Q: The target is a pyridoxamine 5'-phosphate oxidase N-terminal domain-containing protein from a Euryarchaeota archaeon.

Target sequence: MGRVKHTTVKRTRERISERRIRTIVLRVLAETKLCSIATVARGNRAHINTAFFAYSPNLELYFLSDPGSLHCRNLLANPSMAMTVFNSNQRWEAPGRGIQLFGVGRQARGHQGGVAEAIYATRFPAFAQWMKGTTPAERRQAAQLRSYALFRFMPRRVKILDEAEFGGAVFIVAAVRRHRISGGQARVELAWEATEWLVPGGSDHRVG

Starting binder: FEPFEGLPKGALIYNLRIYLAIAMVNGDRENARAAIKALQENGVTKEELKEQFEILKDYVEEDYSDLL

A: All structures and binding effects discussed here come from computer modelling and are not measurements.

Q: What does G6L do in the binder's opening loop?

A: The predicted effect is negative. Binder Gly6 only grazes target Thr23 and Arg27, whereas leucine rests against target Arg19. Meanwhile, binder Glu5 loses its backbone hydrogen bond to Thr23, and binder Asn15 stops packing against target Tyr55. Glycine may allow a loop shape that leucine cannot easily adopt. The starting design remains the baseline.

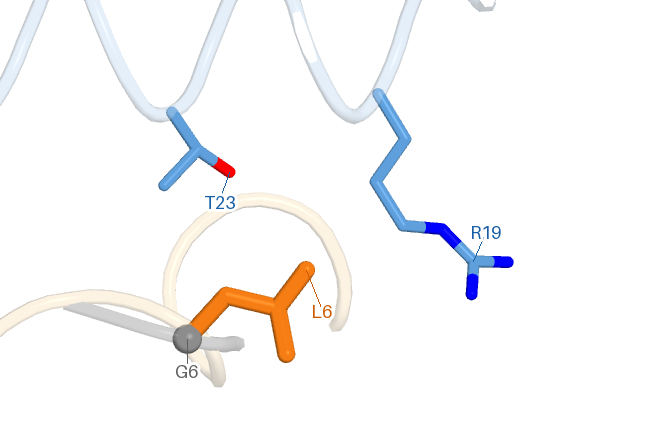
G6L beside target Arg19 and Thr23, with the old side chain in gray, the new one in orange and target residues in blue. In every panel, a dashed line is a polar contact in that particular model; the discussion ignores those that don't recur across predictions.

Q: What about P8N in that loop, together with I18L in the first helix?

A: Predicted affinity decreases, so neither is kept. Binder Pro8 lies against target Arg27, which asparagine hardly reaches. At binder position 18, leucine retains target Pro57 and Thr122 and adds Tyr55, but gives up Ser56 and Ile119. New contacts from binder Pro3 to target Arg22 and binder Ile22 to target Ser56 apparently do not compensate. Either edit could be responsible.

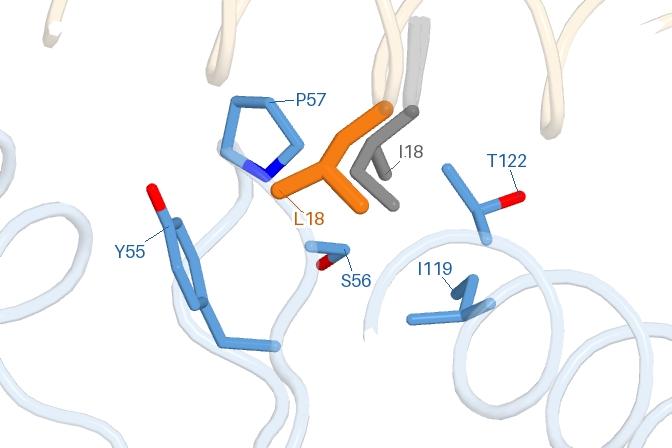
I18L among target Tyr55, Ser56, Pro57, Ile119 and Thr122.

Q: And P8D alone?

A: Predicted affinity is about the same, and the baseline stays. Aspartate loses the packing on target Arg27 and sits near the like charge of target Glu31, while binder Lys57 is no longer close to another like charge, target Lys132. These changes may offset each other, but the proline appears replaceable.

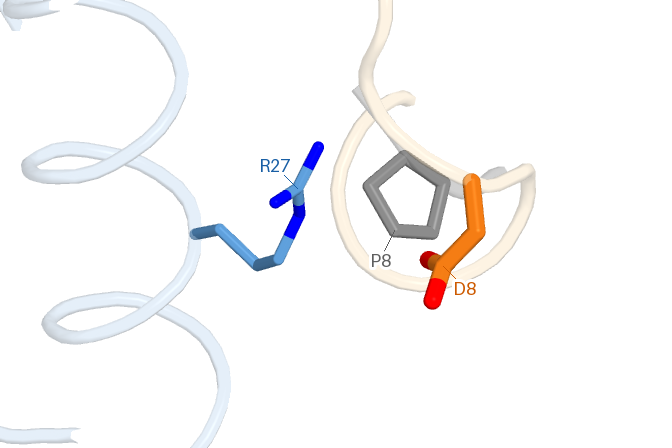
P8D next to target Arg27.

Q: How does P3Q, near the start of the chain, fare?

A: It is computed to be favorable. Binder Pro3 only brushes target Arg22, while the longer glutamine packs against it. Binder Tyr19 also gains packing and a backbone hydrogen bond with target Gln185, and the close approach of binder Lys57 to target Lys132 disappears. Greater reach and a freer loop may both help. This variant becomes the baseline.

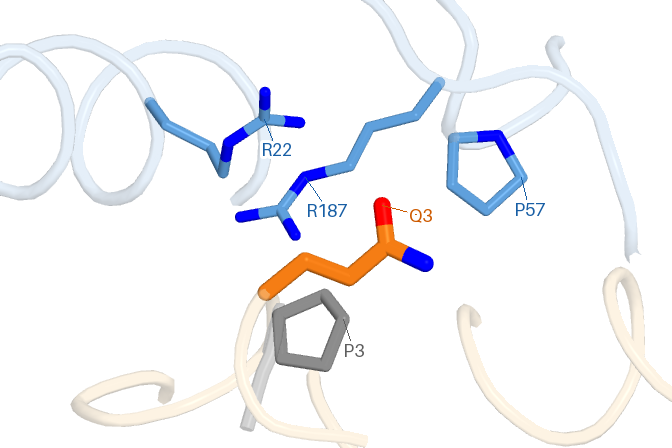
P3Q with target Arg22, Pro57 and Arg187.

Q: What happens with Q52L in the third helix?

A: Predicted affinity increases, and Q52L joins P3Q in the baseline. Binder Gln52 makes scant contact with target Thr122, but leucine settles against it, plausibly because a nonpolar side chain suits threonine's methyl group. Binder Arg17 also gains a hydrogen bond to the Thr122 backbone. The gain comes despite losing the hydrogen bond from binder Tyr14 to the target Tyr55 backbone and a salt bridge between binder Glu54 and target Lys132.

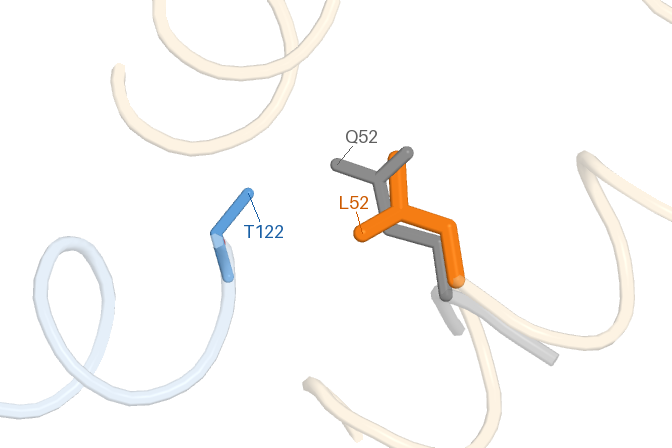
Q52L beside target Thr122.

Q: What does I55S do, one turn along that helix?

A: This edit is computed to be unfavorable and is dropped. Binder Ile55 covers target Ala121 and Pro125, a nonpolar surface that the small, polar serine can only skim. Binder Tyr59 gains a hydrogen bond to target Glu117 but leaves Ala121, and binder Val25 comes away from target Val115. The lost hydrophobic packing probably outweighs the new bond.

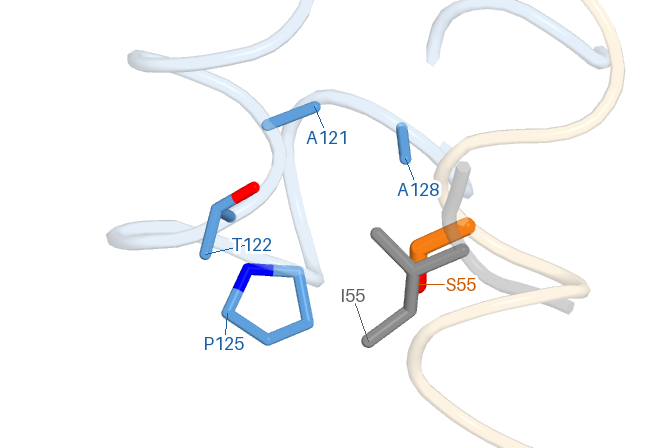
I55S with target Ala121, Thr122, Pro125 and Ala128.

Q: And N15Y, in the first helix?

A: Predicted affinity decreases sharply, leaving the baseline as it is. Binder Asn15 packs against target Tyr55 and hydrogen-bonds to it. Tyrosine trades that bond for one to the target Leu26 backbone and lies against Leu26, Tyr55 and Pro57. Further along the helix, binder Ile18 loses target Pro57, binder Tyr19 loses its hydrogen bond to target Gln185, and binder Ile22 also leaves Gln185. The large ring may shift the helix, at a cost that new links to target Arg22 and Lys132 do not repay.

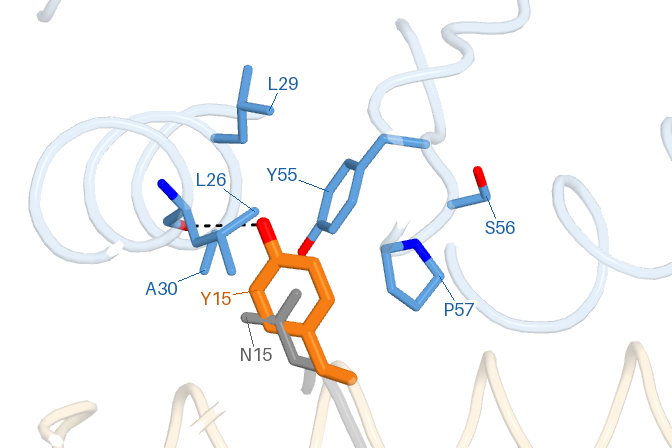
N15Y among target Leu26, Leu29, Ala30, Tyr55, Ser56 and Pro57.

Q: What comes of N26Y, at the far end of that helix?

A: The predicted effect is neutral. Binder Asn26 lightly touches target His111 and Val115 in this baseline, and tyrosine packs against His111. There seems to be room for a ring but little reward for it, and the edit is not kept.

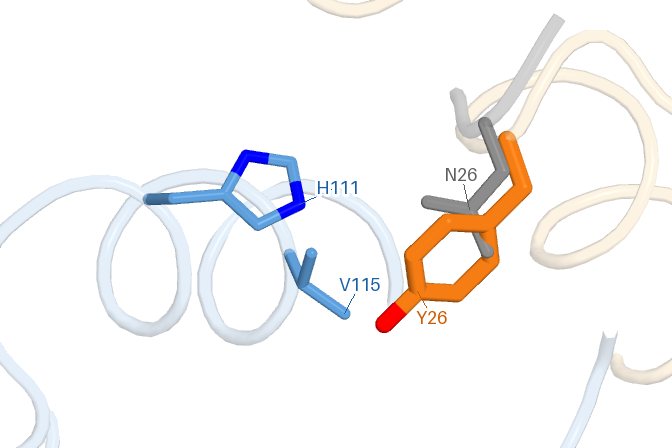
N26Y near target His111 and Val115.

Q: How about Q40K in the second helix?

A: Predicted affinity hardly moves. Neither glutamine nor lysine at this binder position has a lasting contact with the target, so the added charge has no evident partner there. The baseline is unchanged.

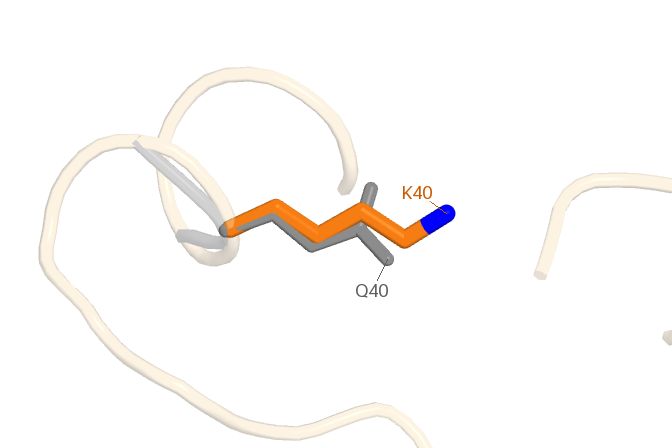
Q40K, with no target residue close enough to be drawn.

Q: What do E62Q and L68I do in the binder's tail?

A: Together they are computed to be neutral, and neither is carried forward. Both positions lack steady contact with the target before and after. Elsewhere, binder Gln3 gains a backbone hydrogen bond with target Arg22, and binder Val25 loses target Val115, with no apparent net effect.

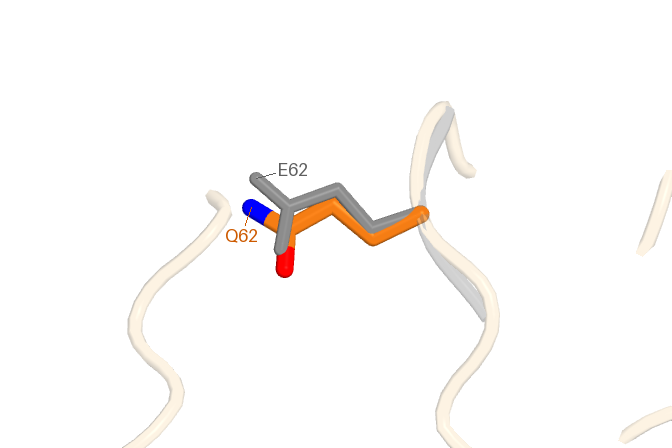
E62Q, with no target residue near enough to be shown.

Q: And E54I with L56I, both in the third helix?

A: There is no clear change in predicted affinity, so the baseline holds. Binder Glu54 is at the fringe of target Lys132, and isoleucine there makes a backbone hydrogen bond with it, which needs no particular side chain. At binder position 56, isoleucine packs on target Ala118 as leucine does, consistent with their similar size. Binder Gln3 again gains its bond with target Arg22, while binder Tyr59 loses target Ala121.

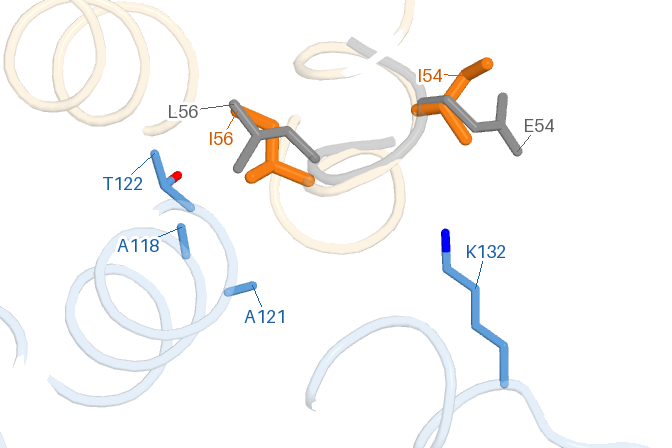
L56I and E54I with target Ala118, Ala121, Thr122 and Lys132.

Q: What if N26Y is paired with F53I, in the third helix?

A: The predicted effect is negligible, and the pair is set aside. Tyrosine at binder position 26 now packs against target His111, Val115 and Gly184, well beyond asparagine's light touch. Binder position 53 has no stable target contact with either side chain. Binder Ile18 loses target Ser56 and binder Tyr59 loses target Ala121, which may cancel any gain.

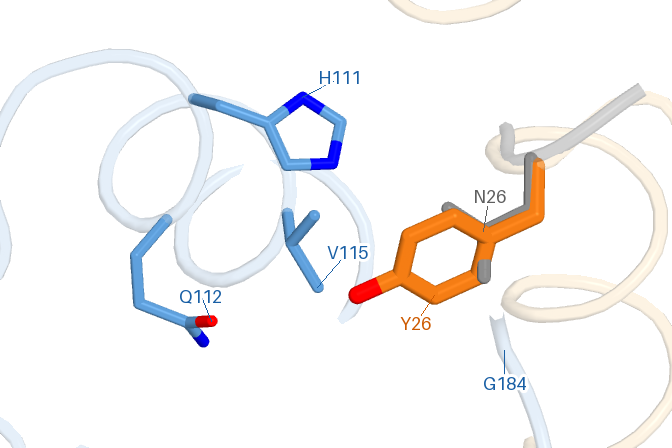
N26Y with target His111, Gln112, Val115 and Gly184.

Q: What does L56F do on its own?

A: The predicted effect is strongly negative, and the edit is discarded. Binder Leu56 sits on target Ala118, whereas phenylalanine lies against target Thr122. Binder Leu52 loses its own contact with Thr122, and binder Val25 loses target Val115. Since isoleucine is tolerated at position 56 in the paired variant, the likely trouble is the bulk of the ring, which seems to displace Leu52.

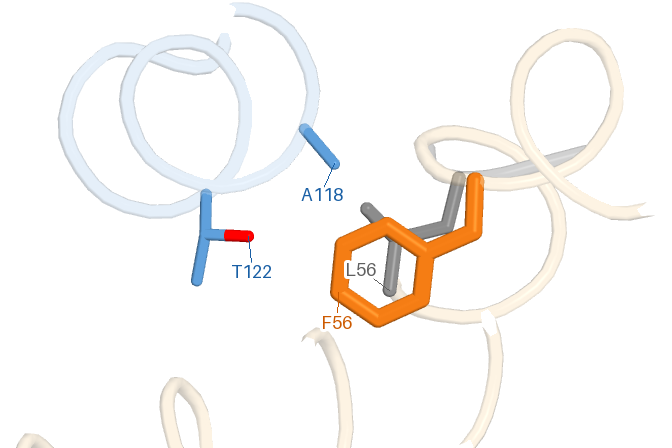
L56F beside target Ala118 and Thr122.

Q: How do Y14D in the first helix and N31S in the second fare together?

A: Predicted affinity increases, and both enter the baseline. Binder Tyr14 packs against target Ala30, which aspartate scarcely touches. Binder Asn31 grazes target Gly183 and Gly184, while serine has no steady contact. The contacts do not explain the improvement, and neither edit can be credited separately.

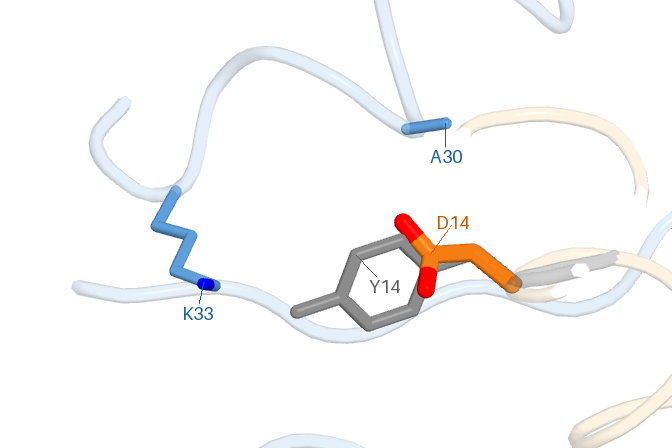
Y14D near target Ala30 and Lys33.

Q: What about I18Y, in the middle of the first helix?

A: It is computed to make little difference and is not adopted. Binder Ile18 now packs against target Tyr55, Ser56, Pro57 and Ile119. Tyrosine loses Ser56, keeps the others, reaches target Thr122 and Arg123, and hydrogen-bonds to Arg123. The site evidently accommodates a ring, though the wider contact brings no predicted gain.

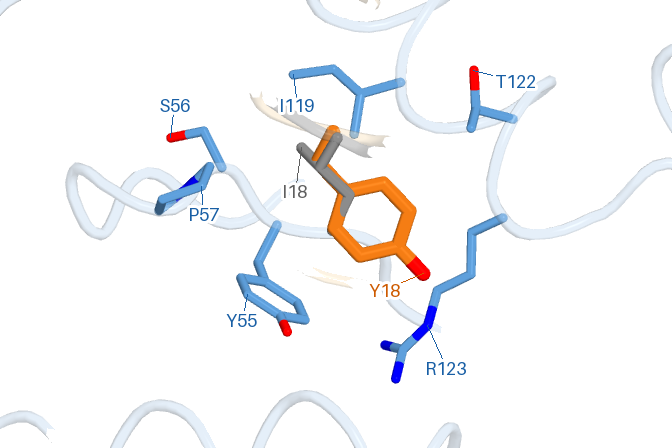
I18Y among target Tyr55, Ser56, Pro57, Ile119, Thr122 and Arg123.

Q: And E5I, in the opening loop?

A: Predicted affinity stays level, so the baseline keeps its glutamate. Binder Glu5 forms a salt bridge with target Arg19, while isoleucine packs against that arginine, and both keep the backbone hydrogen bond to target Thr23. Nonpolar contact may be worth about as much as the charge pair here.

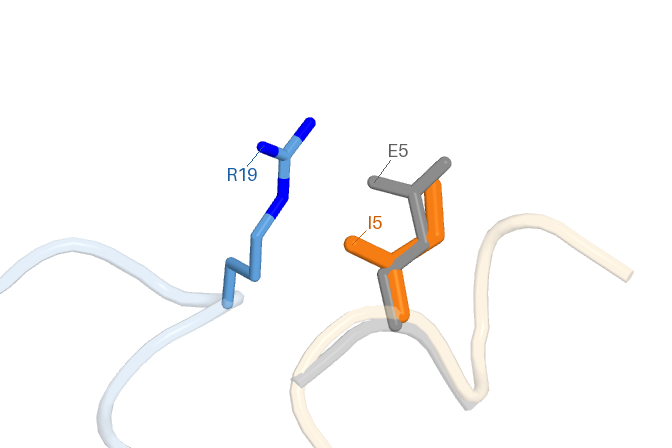
E5I beside target Arg19.

Q: Which design is best overall?

A: It is the one carrying P3Q, Y14D, N31S and Q52L. Its predicted binding is far better than the starting design's, and its interface is modelled with confidence.

Final binder: FEQFEGLPKGALIDNLRIYLAIAMVNGDRESARAAIKALQENGVTKEELKELFEILKDYVEEDYSDLL

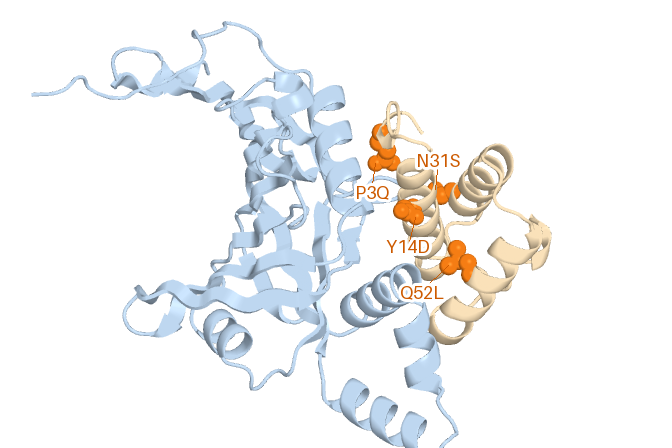
The whole final complex, with the target in pale blue, the binder in pale orange and the side chains that differ from the start as orange spheres.

Q: What does this target want from a binder?

A: The predictions favor nonpolar side chains of moderate size along the target helix from Val115 to Pro125. Binder Leu52 meets Thr122, Ile55 covers Ala121 and Pro125, and leucine or isoleucine at position 56 fits Ala118. Binder Ile22, Val25 and Tyr59 extend this surface, though they are never edited.

At target Tyr55 and Pro57, the predictions favor the compact, hydrogen-bonding binder Asn15, with isoleucine or tyrosine at position 18. In the binder's opening loop they favor Gln3 against target Arg22 and glycine at position 6, while binder Phe4 and Leu7 pack on target Leu26. Binder Asp14 and Ser31 are favorable as a pair, for unclear reasons.

The edits to avoid, by these predictions, are above all the rings tried at binder positions 15 and 56, followed by serine at 55, leucine at 6 and the pairing of P8N with I18L. Extra contacts help little when they come at the expense of a neighbor's packing.